Sequence changes in a minibinder against elongation factor Tu

The target was elongation factor Tu from Corallococcus, possibly a single domain of it.

Target sequence: MRERLLIRAVVRLLTPEEGGSHGPMGKEFRPNWNIGSRADDGQMALDGGFVTLDDAGPLVPGQEKEAVIEPLLSEPWLHVAQGMEIPMHAGARVIGSARVLEIVWD

Starting binder: MSEEVKKKLKEAKKLLKELQEVAKKKKLDYEKVDYLIMQWLIIVGGEDGPEGEGYEPPKTDEQYRFMLRTAIRQTKFYIKYLEKQ

Predicted starting complex, target first:
């Protein structure tokens, strides 16, 4: 069985006053993440990572919750480590972040 | 490969081609790019936004090119995923 990369993290949504969104996220959602990835031309690009909250949700603006982030492919994420803060995006706008707690190979 | 997967793969490959074509232009057609970004969100599920919020267009040329690079990258990953199904 091929191992997959899972990232346990504390995920936080920014408040509207911080420049974030007004709406919540549900138990499962797929934001985009700035993990430092580069497109073929060397410029910044975002990677998708599916989020499952540990509880039923929702995650409301200003709230933090423990969650699991699951990349579709692990290779772009191999440098991600405990203690990193990774920005969460809605389009080009930062709407939250995750603080990495643990890297799990499942 | 199921017929559902084959249909999704065809859609994704068409989207990738269109994204790459528009991204090559020195001057972006923002209406076309907005349309393709929305197709990326629909076809690939490129991102779930907060509830009650719709599509927010990029505000600068740099942001448009940033979103194009992201959409292209993720559509390529989605195609690879579908090909393994």
């Amino acid at each position: 069985m091929r191992e997959r990369l899972l990232i346990r993290a504390v995920v936080r949504l920014l408040t509207p006053e911080e420049g974030g969104s007004h709406g919540p996220m549900g138990k499962e959602f797929r934001p985009n993440w700035n993990i430092g990835s580069r497109a073929d031309d060397g410029q910044m690009a975002l990677d998708g990572g599916f989020v499952t909250l540990d509880d039923a949700g929702p995650l409301v603006p200003g709230q933090e919750k423990e969650a699991v982030i699951e990349p579709l492919l692990s290779e772009p994420w191999l440098h991600v480590a405990q203690g990193m803060e990774i920005p969460m995006h809605a389009g080009a706008r930062v709407i939250g972040s995750a603080r990495v707690l643990e890297i799990v190979w499942d | 490969m199921s017929e559902e997967v084959k249909k999704k793969l065809k859609e994704a490959k068409k989207l990738l081609k269109e994204l790459q074509e528009v991204a090559k232009k020195k001057k972006l057609d923002y209406e076309k790019v907005d349309y393709l970004i929305m197709q990326w969100l629909i076809i690939v599920g490129g991102e779930d936004g907060p509830e009650g919020e719709g599509y927010e267009p990029p505000k600068t040329d740099e942001q448009y090119r940033f979103m194009l690079r992201t959409a292209i990258r993720q559509t390529k990953f989605y195609i690879k995923y579908l090909e393994k199904q």

All structures and the effects of every change were inferred from computational predictions, not measured.

In terms of predicted binding, Glu51Lys + Gln74Phe was a step backward from the starting design. In the binder's third helix, Gln74 had hydrogen bonded to target Asn32 and the backbone of Leu46, whereas phenylalanine only packed against target Asn32, Gly48 and Leu72. In the binder's loop, Lys51 lost the hold that glutamate had on target Pro24, and the whole binder shifted. Lost hydrogen bonds were a plausible cause, but neither change was tested alone.

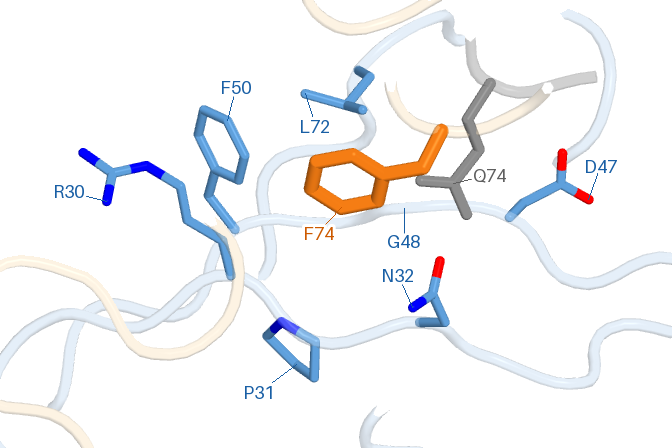
Gln74Phe, with the old side chain in gray, the new one in orange, and target residues including Asn32, Gly48 and Leu72 in blue. Each close-up shows one of several predicted models, with close polar atoms joined by dashes; only those that persist from model to model count as bonds in the text.

With Glu53Met, the predicted affinity for the target rose. This loop glutamate had touched target Ser21, hydrogen bonded to the His22 backbone and formed a salt bridge with Arg93. Methionine lay instead against target Met25, Phe29, Arg30, Pro31 and Ala90, a largely nonpolar patch that probably suited a flexible, greasy side chain. Binder Tyr55 also came to rest on target Gly91. This design became the running best.

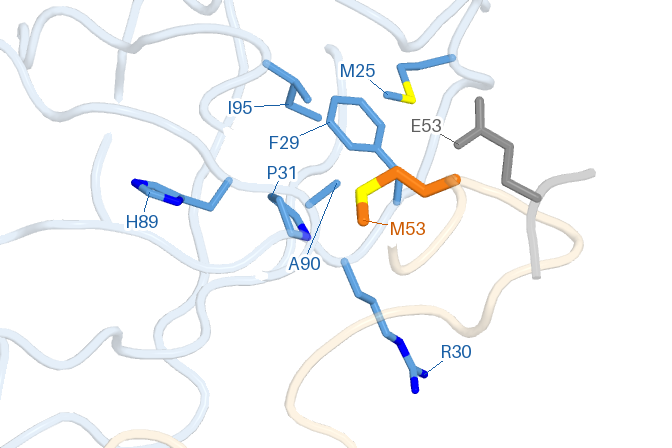
Glu53Met near target Met25, Phe29, Arg30 and Pro31, with the old binder overlaid on the new pose.

With Asp48Lys, modeled binding came out weaker than for the running best. Asp48, in the same binder loop, had hydrogen bonded to the backbone of target Arg30 through both its own backbone and its side chain. Lysine traded these bonds for a salt bridge with target Glu28, while binder Glu47 let go of target Pro31, Asn32 and Ala90. The new ion pair apparently made a poorer anchor, and aspartate stayed.

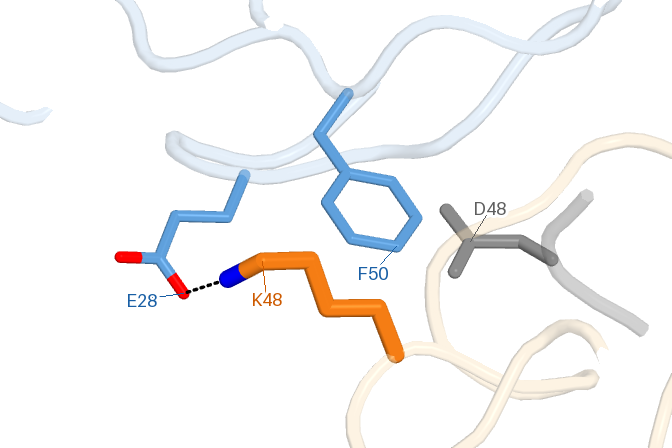
Asp48Lys near target Glu28 and Phe50, with the old binder overlaid on the new pose.

Given Thr70Asp, the design was expected to fall far short of the running best in binding the target. Both residues, on the binder's third helix, touched target Leu46 and hydrogen bonded to its backbone, so the local contacts did not explain the drop. The binder did shift, however, and its Glu47 again lost contacts. One possibility was that a charge was costly to bury against the leucine. Threonine was retained.

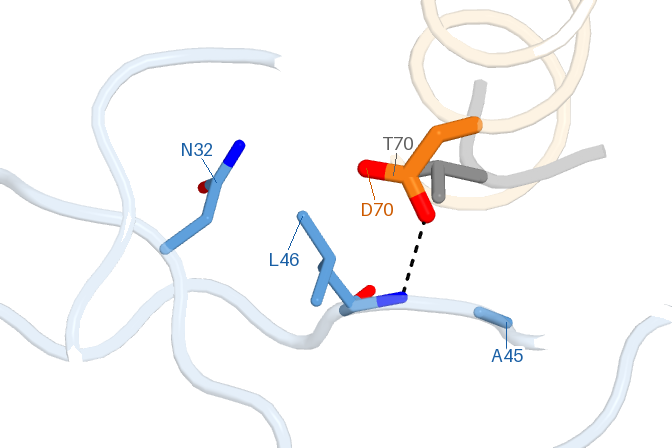
Thr70Asp beside target Asn32, Ala45 and Leu46.

The modeled complex suggested that Glu56Asp + Phe66Leu tightened binding relative to the running best. In the binder's loop, Asp56 kept the salt bridge with target Arg93 and the contact with His22, and also reached Ala90. On the third helix, Leu66 still sat against target Met44, Leu46 and Ala92, but gave up the ring's contacts with Ala45 and His89. A smaller hydrophobe may have fitted more comfortably, though this design alone could not assign the credit. Both changes were carried forward.

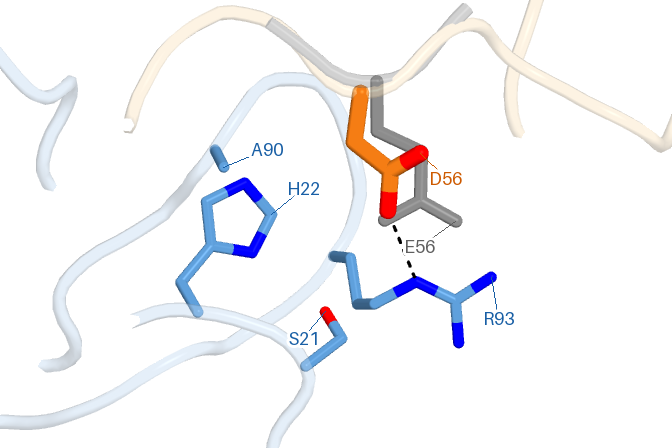
Glu56Asp beside target Ser21, His22, Ala90 and Arg93.

Arg73His was a probable improvement in predicted binding. On the binder's third helix, arginine had hydrogen bonded to target Ser37 and the Arg38 backbone and paired with the charge of Asp47. Histidine hydrogen bonded to both Ser37 and Asp47 and nestled against target Ala45, suggesting that a compact polar ring suited the site. Farther along the helix, binder Lys80 and Lys84 engaged target Glu75. Binder Glu47 lost the same contacts as in the two preceding setbacks, so they seemed dispensable. His73 joined the running best.

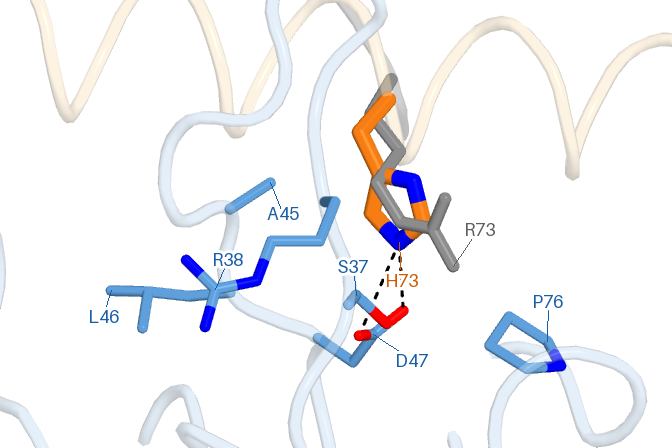
Arg73His among target Ser37, Arg38, Ala45 and Asp47.

In terms of computed binding, Gly45Tyr was neither a gain nor a loss. This glycine at the end of the binder's second helix had only grazed target Arg30, Phe50 and Leu72. Tyrosine added a hydrogen bond to target Asn32 and leaned on Gly48 and Leu72. The contacts did not reveal why this brought no benefit, and glycine stayed.

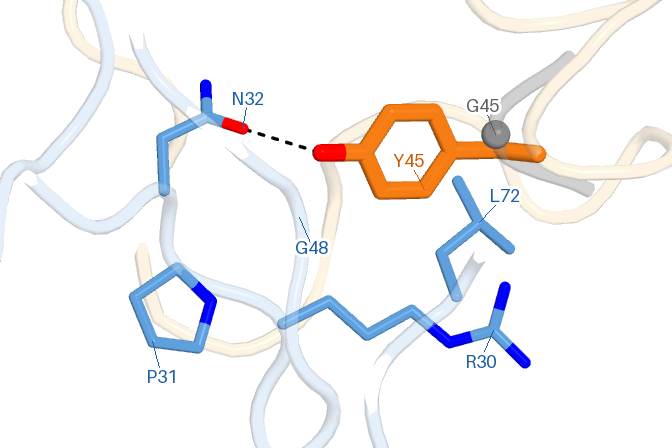
Gly45Tyr near target Arg30, Asn32, Gly48 and Leu72.

With His73Leu, the predicted affinity fell. Leucine kept the contact with target Ala45 but could not hydrogen bond to Ser37 or Asp47, and binder Lys80 no longer rested on target Glu75. Binder Glu47 recovered its earlier contacts without rescuing the design. The target's serine and aspartate likely needed a polar partner, and histidine was kept.

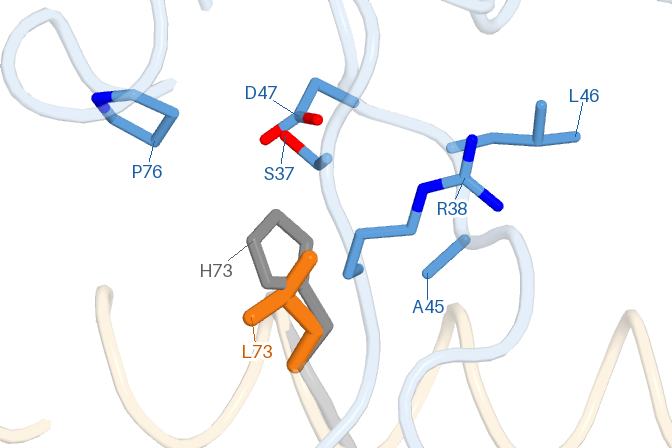
His73Leu among target Ser37, Ala45 and Asp47.

With Ile37Leu, modeled binding came out about equal to the running best. Neither residue, on the binder's second helix, made a lasting contact with the target, so exchanging two similar hydrophobes presumably gave the interface little to respond to. The change was not kept.

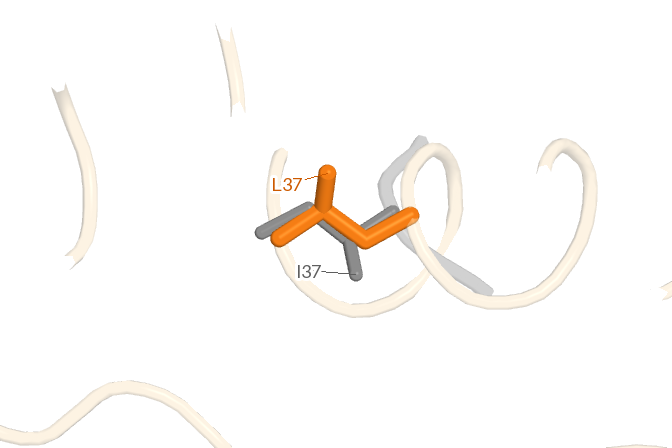
Ile37Leu, with no target residue near enough to be drawn.

Given Asp56Glu, the design was expected to match the running best in binding the target. Restoring the binder's original loop glutamate preserved the salt bridge with target Arg93 and added packing against Ala90 and Arg93. Either acid therefore seemed adequate. That pointed to Phe66Leu as the likelier source of the earlier paired gain, although His73 had arrived in between. Asp56 remained.

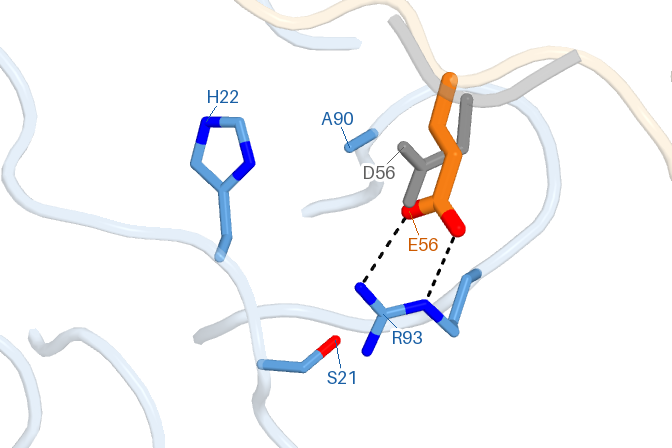
Asp56Glu beside target Ser21, His22, Ala90 and Arg93.

The modeled complex suggested that Leu66Ala + Phe77Val loosened binding. Both changes shrank hydrophobic side chains on the binder's third helix. Ala66 lost target Met44 and Leu46 and scarcely reached Ala92, while Val77 kept target Pro76 but exchanged Glu75 for Leu73. Binder Arg69 also lost its hydrogen bond to the backbone of target Met44. Uncovering the nonpolar patch was a reasonable explanation, but the two changes were not separated, and both were dropped.

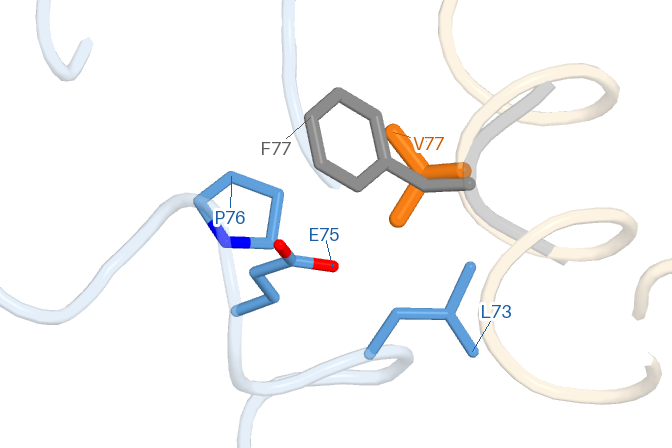
Phe77Val beside target Leu73, Glu75 and Pro76.

Lys76Leu was a probable wash for predicted binding. The lysine, on the binder's third helix, had formed a salt bridge with target Asp40, whereas leucine found no stable partner. Meanwhile, binder Glu47 regained target Pro31 and Asn32. Either the bridge was worth little, as is common for ion pairs near solvent, or adjustments elsewhere offset its loss. Lysine stayed.

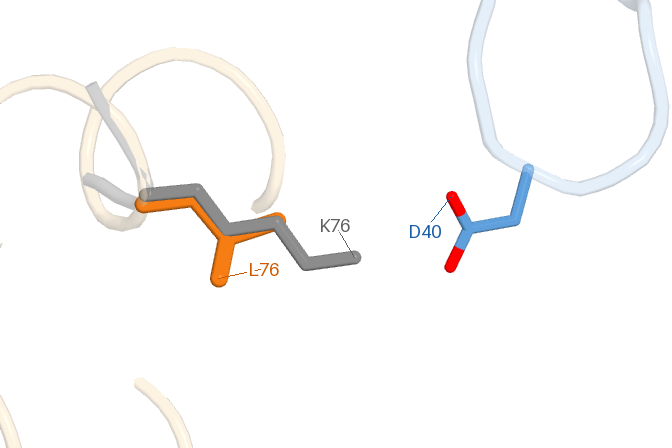
Lys76Leu near target Asp40.

In terms of predicted binding, Gly46Tyr left the design level with the running best. At the start of the binder's loop, glycine had merely brushed target Arg30. Tyrosine lay across target Arg30, Phe50 and Leu72 and hydrogen bonded to Asn32 and the Gly48 backbone. As at binder position 45, there was room for a ring but no evident reward for adding one, and it was not carried forward.

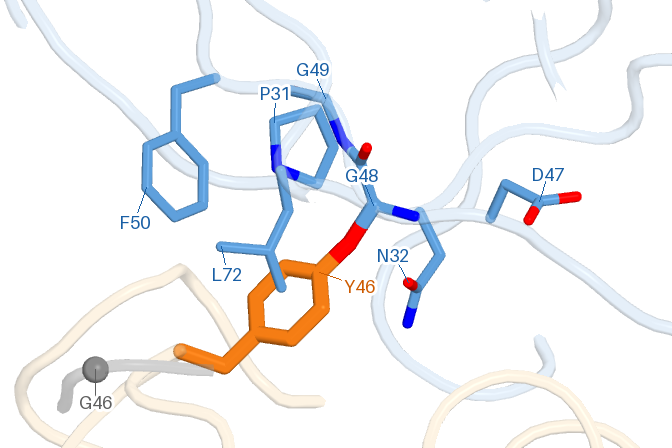
Gly46Tyr near target Asn32, Gly48, Phe50 and Leu72.

With Val44Leu + His73Tyr, the computed affinity fell. On the binder's second helix, Leu44 settled against target Leu72, which valine had hardly reached. Tyr73 reproduced histidine's hydrogen bonds to target Ser37 and Asp47 and its contact with Ala45. The visible losses lay farther away, where binder Lys80 and Lys84 both gave up salt bridges with target Glu75. Neither change was kept.

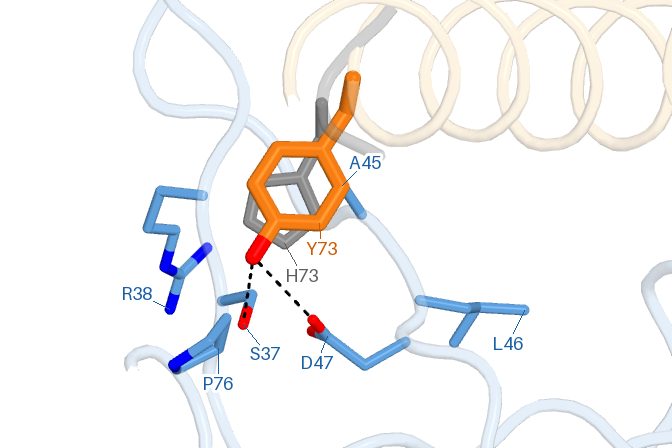
His73Tyr, from the paired change, among target Ser37, Ala45 and Asp47.

With His73Tyr alone, predicted binding again came out weaker than for the running best, so this change could do harm without Val44Leu. Tyrosine still hydrogen bonded to target Ser37 and Asp47 and even reached Pro76. However, binder Gln74 lost its packing against target Asp47, as did binder Lys80 against target Glu75. The longer ring may have kept the helix from seating as well, which would also fit histidine's advantage over arginine. Histidine stayed.

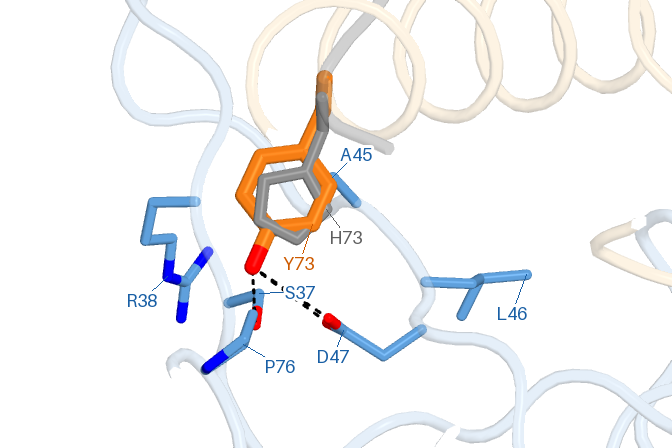
His73Tyr among target Ser37, Ala45, Asp47 and Pro76.

Given Gly54Asn, the design was expected to bind about as well as the running best. This glycine in the binder's loop had made only glancing contact with target His22 and Ala90. Asparagine rested on target Arg30 and hydrogen bonded to the backbones of Arg30 and Gly91. Those bonds may only have repaid the cost of shedding water, and the change was left out.

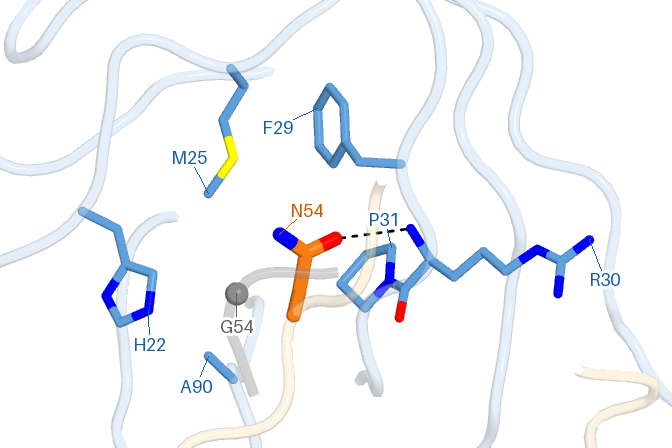
Gly54Asn near target His22, Arg30 and Ala90.

The best design overall carried Glu53Met + Glu56Asp + Phe66Leu + Arg73His. It was predicted to bind far better than the start, and its interface was modeled with confidence.

Final binder: MSEEVKKKLKEAKKLLKELQEVAKKKKLDYEKVDYLIMQWLIIVGGEDGPEGMGYDPPKTDEQYRLMLRTAIHQTKFYIKYLEKQ

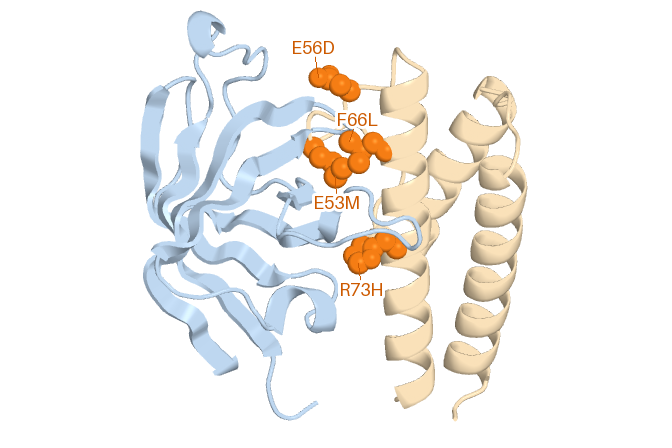
The whole final complex, with the target in pale blue, the binder in pale orange, and side chains that differ from the start as orange spheres.

The predictions favored an interface carried mainly by the binder's third helix. They preferred a medium-sized hydrophobe at binder position 66, against target Met44, Leu46 and Ala92, and neutral threonine at 70, bonded to the target's Leu46 backbone. At binder position 73, compact, polar histidine served target Ser37 and Asp47 better than arginine, leucine or tyrosine did. The best design also kept binder Gln74 bonded to target Asn32, binder Phe77 against target Pro76, and binder Lys80 and Lys84 paired with target Glu75, though none of these was tested alone. In the binder's loop, the predictions favored methionine at 53, which ended up resting on target Arg30, and accepted either acid at 56, opposite target Arg93.

The predictions argued most strongly against aspartate at binder position 70. They also disfavored lysine at 48, the pair Glu51Lys + Gln74Phe, and shrinking 66 and 77 together. Building out the binder's glycines at 45, 46 or 54 added contacts without any predicted gain, so a good fit at the central positions appeared to matter more than covering more of the target.